The target was an HPF/RaiA family ribosome-associated protein from Polaromonas, and the binder was a nanobody. The site lay across helical stretches of the target and their neighbouring loops.

Target sequence: MQVIFESRDTEGRQFQALAEQRVRFVLRRLSWLVPQANIRLSDVNGPRGGIDKRCQVEFTTQGSGRIISTATAANWRAALEGALARAARRIVRSVQRSQVRERMQPRQALFATDL

Starting nanobody: EVQLQASGGGLVQAGGSLRLSCAASGRTSYIWVMAWFRQAPGKEREFVTAISWKSGNPSYTDSVKGRFTISRDNAKNTVYLEMNSLKPEDTAVYYCATIPNPGRPFYSLDDLKIYWGQGTQVTVSS

The predicted pose of the binder on its target:
Amino acid sequence: MQVIFESRDTEGRQFQALAEQRVRFVLRRLSWLVPQANIRLSDVNGPRGGIDKRCQVEFTTQGSGRIISTATAANWRAALEGALARAARRIVRSVQRSQVRERMQPRQALFATDL
Amino acid sequence: EVQLQASGGGLVQAGGSLRLSCAASGRTSYIWVMAWFRQAPGKEREFVTAISWKSGNPSYTDSVKGRFTISRDNAKNTVYLEMNSLKPEDTAVYYCATIPNPGRPFYSLDDLKIYWGQGTQVTVSS
């Protein structure tokens, strides 16, 4: 898995090692499903503060094509973790939506109605 | 459960060709991805190639691009690996692998299980 990191803001650039570590941890034994991960940090509101740190995660995947997920938060780590969690969930949903799962089966319908 | 049977390994001279097969049996209607890995003596198992079951889109590790071709036959639940221009460094035990849809609700990547076939030996002599 190749990890490509970009930050538009100088402050964000110090997070390259953390971003790579977090991507490899989230994927772990499944990293071969994602030949390339692109991580982009930006500050969407500038000096005003608030919920202004943005992270975009793009996974080039073996089974699901290209997955792009974005999160914003008050700090860089929270934006990174949010984007990674959403990207991982997109992979999970892609597996759930395999061609076999597109046919509604009695067991699948039962699971959908359970609390 | 999914069961995987790999075959087609053997001894070949450098520059030669081999075709590996991997047949899936058992719960075959839920295959998502099929892949080939290899393990040389004293090395960790490494990714070689994968194919999306739905789209048929392949991907390859850099060292095999242009020499190896993965294909699938969905009706037979079988993947093939055509290996051309073989080199001594391709010598390894080749494993097929799959990630099926679990068939139950799941919410995490940790819920995905990798199923491994028996290995098939490929030996490329110089």

Numbering is sequential along each chain and follows no antibody scheme. At the start, CDR3 lay against target residues 28–33 and 88–96, CDR1 and the framework surrounded target W32, and CDR2 met target Q62. All structures and effects here come from a prediction model, and real binding may differ.

## Candidate 1: K54L

K54L, in CDR2, scored level with the starting design and was not kept. The lysine had no settled partner, and leucine only grazed target S98 and R101.

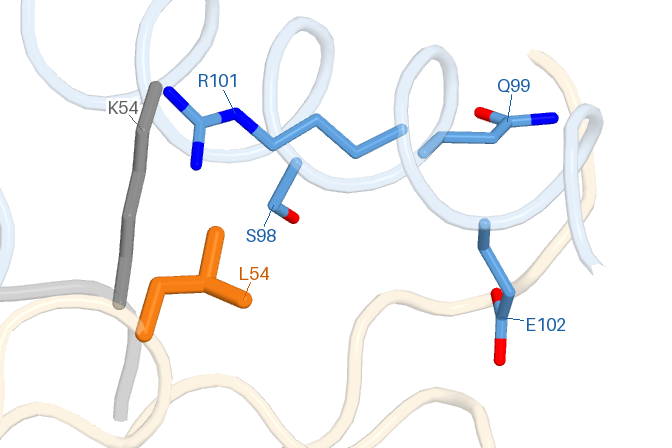
K54L near target S98, Q99, R101 and E102, with the old side chain gray, the new one orange and target residues blue. In every panel, a dashed line is a polar contact in that particular model; the text goes by what most predictions agree on, which may be fewer bonds.

## Candidate 2: R104V

The CDR3 edit R104V left the modelled interaction essentially unchanged and was set aside. Neither side chain held a steady contact, although binder V33 now packed against target Q62.

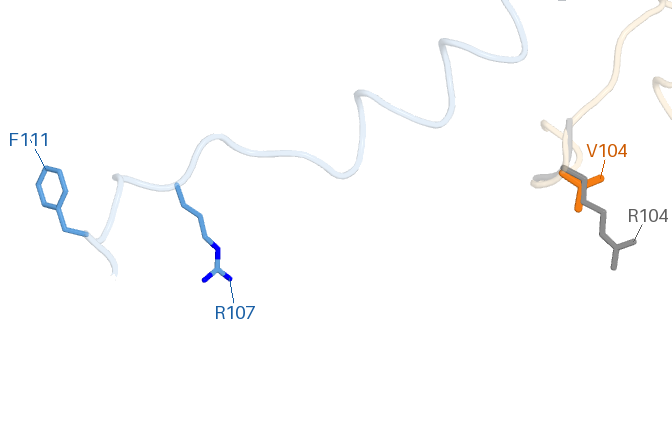
R104V with target R107 and F111.

## Candidate 3: N101T

N101T, also in CDR3, made no clear difference in silico and was dropped. Threonine stayed against target V95 and reached Q99, exchanging a hydrogen bond to the V95 backbone for one to Q99. Elsewhere, binder L112 lost its packing on target L30.

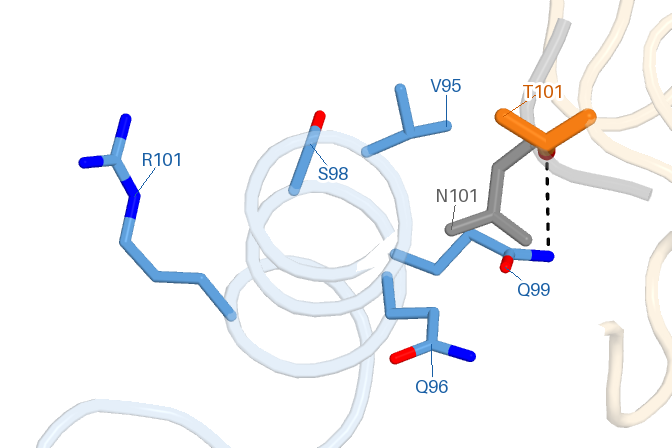
N101T with target V95, Q96, S98, Q99 and R101.

## Candidate 4: L109Y

With L109Y in CDR3, the candidate roughly matched the start, which remained the best design so far. Leucine had nestled among target L30, A88, I91 and V92. Tyrosine gave up V92 but packed against L27 and hydrogen-bonded to its backbone. Binder Y107 picked up contacts with target V92 and Q96 as binder F106 lost some, so gains and losses may have cancelled.

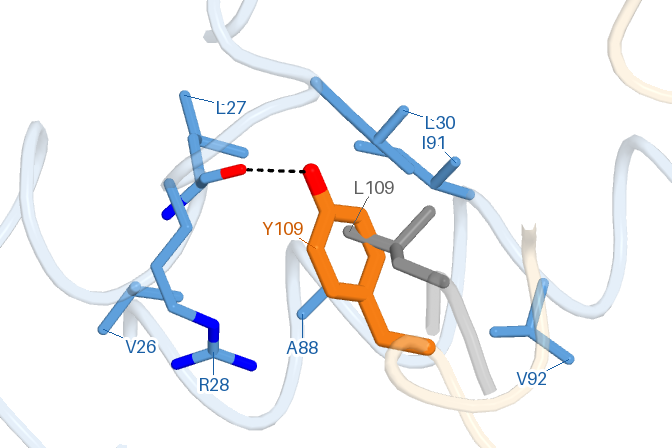
L109Y among target L27, L30, A88, I91 and V92.

## Candidate 5: K113N

The CDR3 edit K113N underperformed in silico and was discarded. Lysine had only brushed target R29, whereas asparagine hydrogen-bonded to it, so the contacts did not explain the decline.

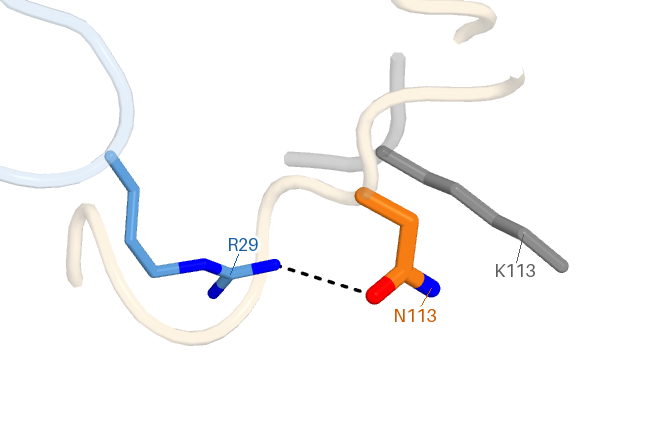
K113N beside target R29.

## Candidate 6: L109G

The modelled interaction got much weaker with L109G, and leucine stayed. The nanobody could no longer be placed reliably. Glycine removed the side chain that had filled the space between target L30, A88, I91 and V92, probably costing CDR3 a hydrophobic anchor.

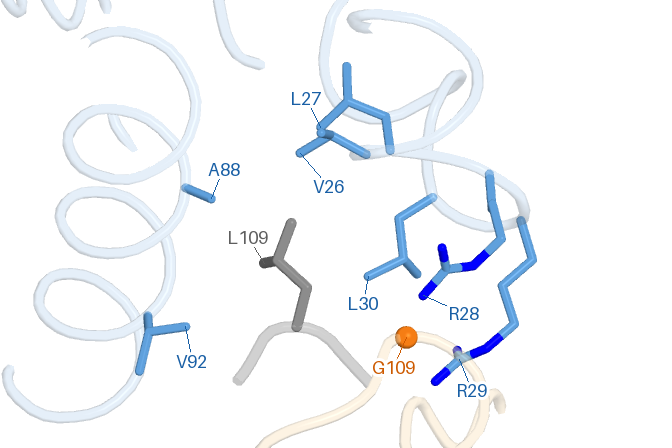
L109G laid onto the earlier design's pose, near target L27, L30, A88 and V92.

## Candidate 7: R104P

R104P scored about the same as the best design so far and was not adopted. Proline restricts the backbone, but here it merely skimmed target Q99, where arginine had made no lasting contact.

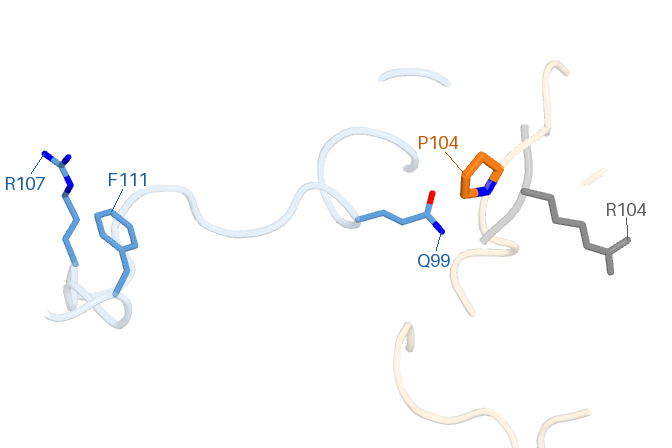
R104P with target Q99, R107 and F111.

## Candidate 8: L109S

L109S scored far below the best design so far and was rejected. As with glycine, no trustworthy pose emerged. Since tyrosine had been tolerated, the hydrophobic patch around target L30 seemed to need a bulky side chain, which small, polar serine could not supply.

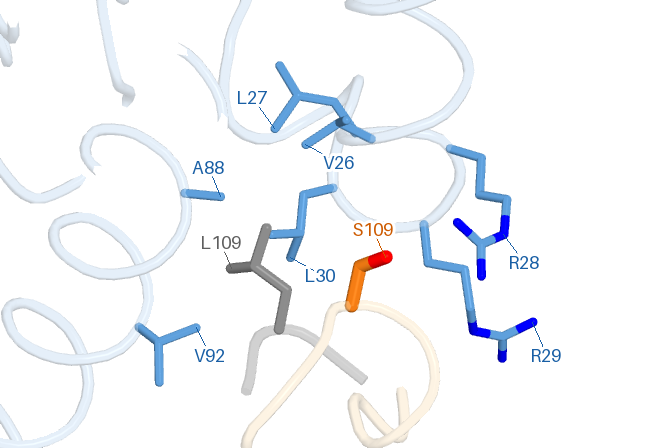
L109S near target L27, L30, A88 and V92.

## Candidate 9: F106I

F106I, in CDR3, outperformed the start in silico and became the best design so far. Both residues packed against target V92, V95 and Q96 and hydrogen-bonded to Q96 through their own backbone. The contacts alone did not explain the gain, though a compact, branched side chain may have fitted the helix surface better.

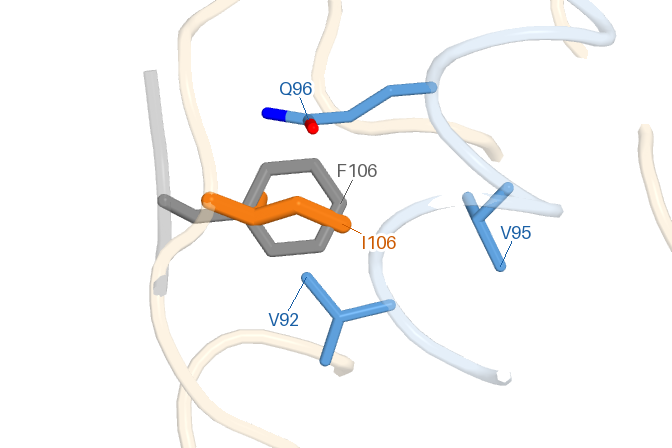
F106I against target V92, V95 and Q96.

## Candidate 10: P102R

Adding P102R to the new CDR3 had little effect in silico, so proline stayed. It had lacked a steady partner, and arginine reached only the fringes of target Q99 and R103. Binder I106 also lost its packing against target Q96.

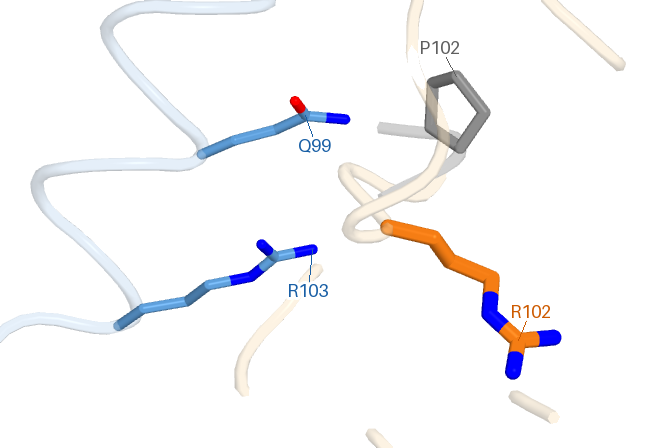
P102R near target Q99 and R103.

## Candidate 11: Y107W

Y107W, in CDR3, scored on a par with the best design so far and was left out. Tyrosine had grazed target V92, and the larger ring added only a glancing contact with target R89.

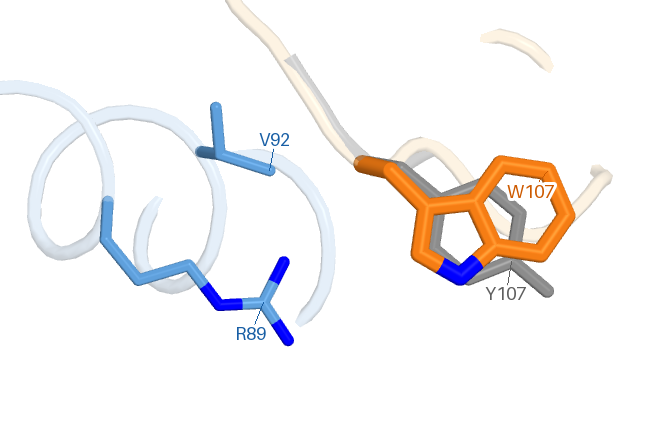
Y107W near target R89 and V92.

## Candidate 12: W32Y

The modelled interaction got stronger with W32Y in the binder's CDR1, and the edit was carried forward alongside F106I. Tryptophan had packed against target L33, G63 and V95 and hydrogen-bonded to the G63 backbone. Tyrosine kept the G63 and V95 packing, traded L33 for Q62, and bonded instead to the backbones of Q62 and S64 and the S64 side chain. Its hydroxyl probably suited this polar loop while its ring still covered V95.

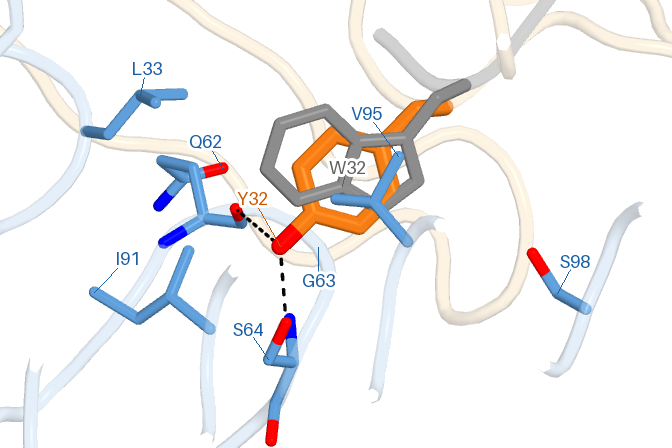
Binder W32Y among target L33, Q62, G63, S64 and V95.

## Candidate 13: I106W

I106W scored below the best design so far, and isoleucine was retained. Tryptophan held on to target V95 and Q96 but lost V92, while binder L109 lost a backbone hydrogen bond to target R29. Together with the phenylalanine result, this suggested that large rings fitted less well here.

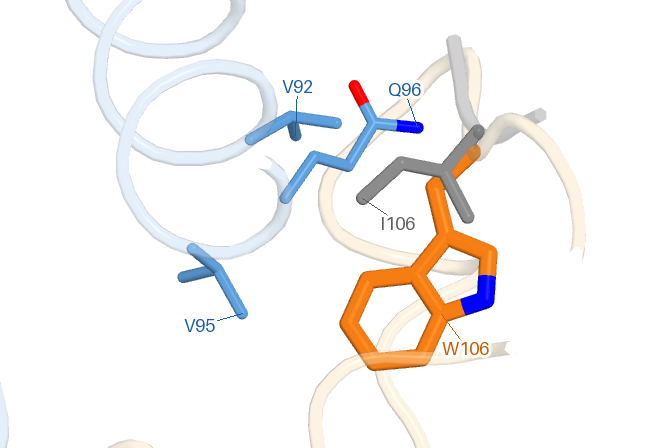
I106W by target V92, V95 and Q96, with the old binder laid onto the new pose.

## Candidate 14: Y30F

The CDR1 edit Y30F was neutral in silico and was not kept. Tyrosine had lain against target Q99 and E102, and phenylalanine retained only Q99. The hydroxyl and the E102 contact apparently mattered little.

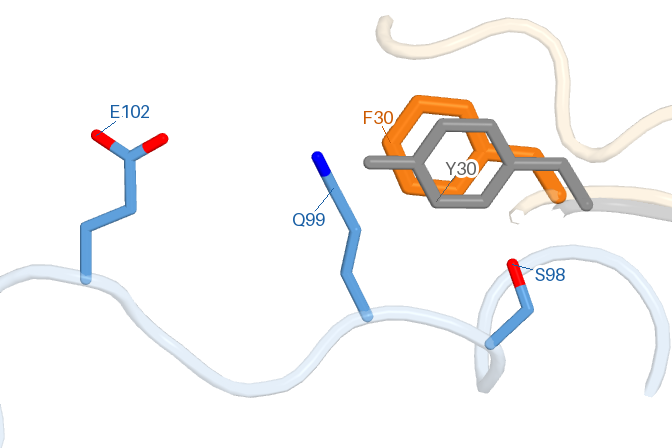
Y30F near target S98, Q99 and E102.

## Candidate 15: D110Q

The modelled interaction held steady with D110Q in CDR3, so aspartate stayed. Glutamine replaced the salt bridge to target R28 with packing, kept the backbone bond to R29 and added a hydrogen bond to the V26 backbone. These may have offset the lost charge pairing and some contacts shed by binder Y32, I106 and L109.

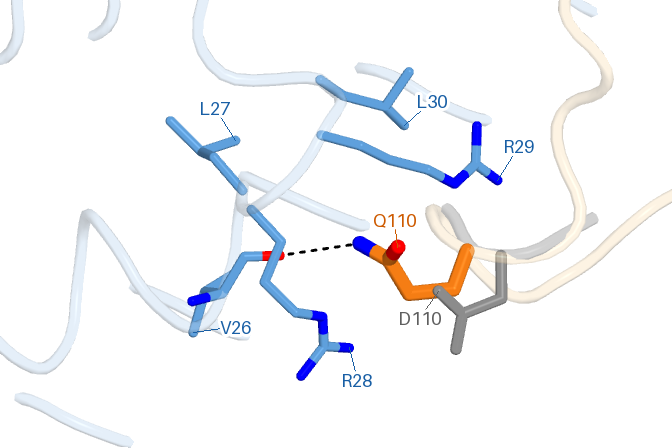
D110Q beside target V26, R28 and R29.

## Candidate 16: R104H

R104H scored much like the best design so far and was passed over. A faint contact with target Q99 gave way to a hydrogen bond from the binder's backbone to target Q96. As with valine and proline, the side chain seemed unimportant.

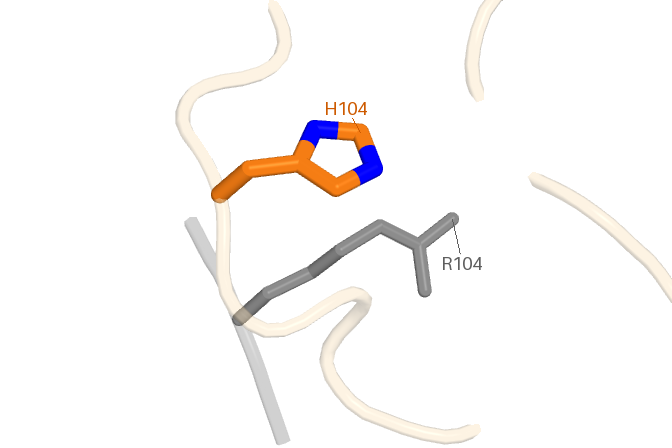
R104H, with no target residue close enough to be drawn.

## Candidate 17: N101L

With N101L, the candidate outperformed the best design so far in silico and replaced it. By this stage asparagine packed only against target Q99, whereas leucine spanned S98, Q99 and E102. Binder P102 and G103 also engaged target Q99, although binder Y32 lost its bond to the target S64 backbone. Even polar residues offer carbon surfaces, and leucine probably covered these better than asparagine or the shorter threonine.

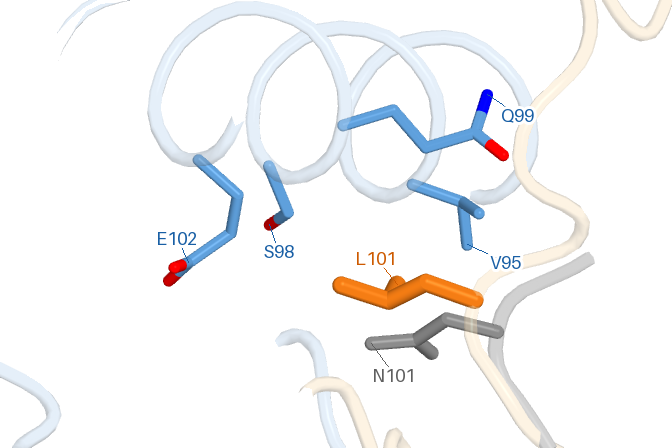
N101L with target V95, S98, Q99 and E102.

## Candidate 18: I114N

I114N, in CDR3, underperformed by a wide margin in silico and was discarded. Isoleucine had packed against target L30 and W32, while asparagine offered only a hydrogen bond to the R29 backbone. Binder Y32 also lost contacts with target Q62, G63 and S64. A polar amide was probably poor cover for this hydrophobic surface.

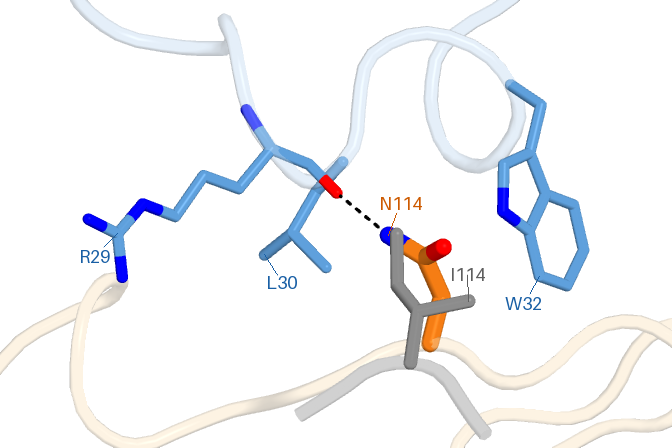
I114N beside target R29, L30 and W32.

## The final design and what the target favored

The best design overall combined W32Y, N101L and F106I. It scored far above the start, with a confidently predicted interface.

Final sequence: EVQLQASGGGLVQAGGSLRLSCAASGRTSYIYVMAWFRQAPGKEREFVTAISWKSGNPSYTDSVKGRFTISRDNAKNTVYLEMNSLKPEDTAVYYCATIPLPGRPIYSLDDLKIYWGQGTQVTVSS

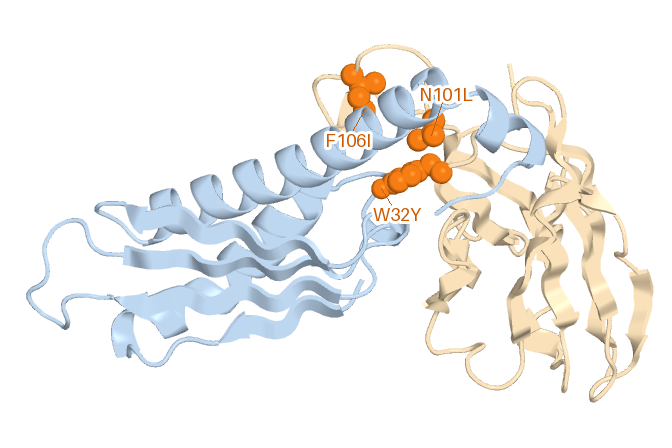
The final complex, with the target pale blue, the binder pale orange and side chains that differ from the start as orange spheres.

The predictions favored hydrophobic cover around target L30, with a bulky residue at binder 109 (leucine or tyrosine) and isoleucine at 114. Binder V33, A35, F37, F47, A50 and I99 surrounded target W32, although no edit tested them. Along the target helix from V92 to E102, aliphatic side chains did best: isoleucine at binder 106 and leucine at 101. At binder 32, the preference was for tyrosine, which could both pack and hydrogen-bond against the target's Q62–S64 loop.

Binder positions 30, 54, 102, 104, 107 and 110 tolerated the edits tried without benefit. The predictions argued against glycine or serine at 109, large aromatic rings at 106, and asparagine at 113 or 114, even though it made a new hydrogen bond at each.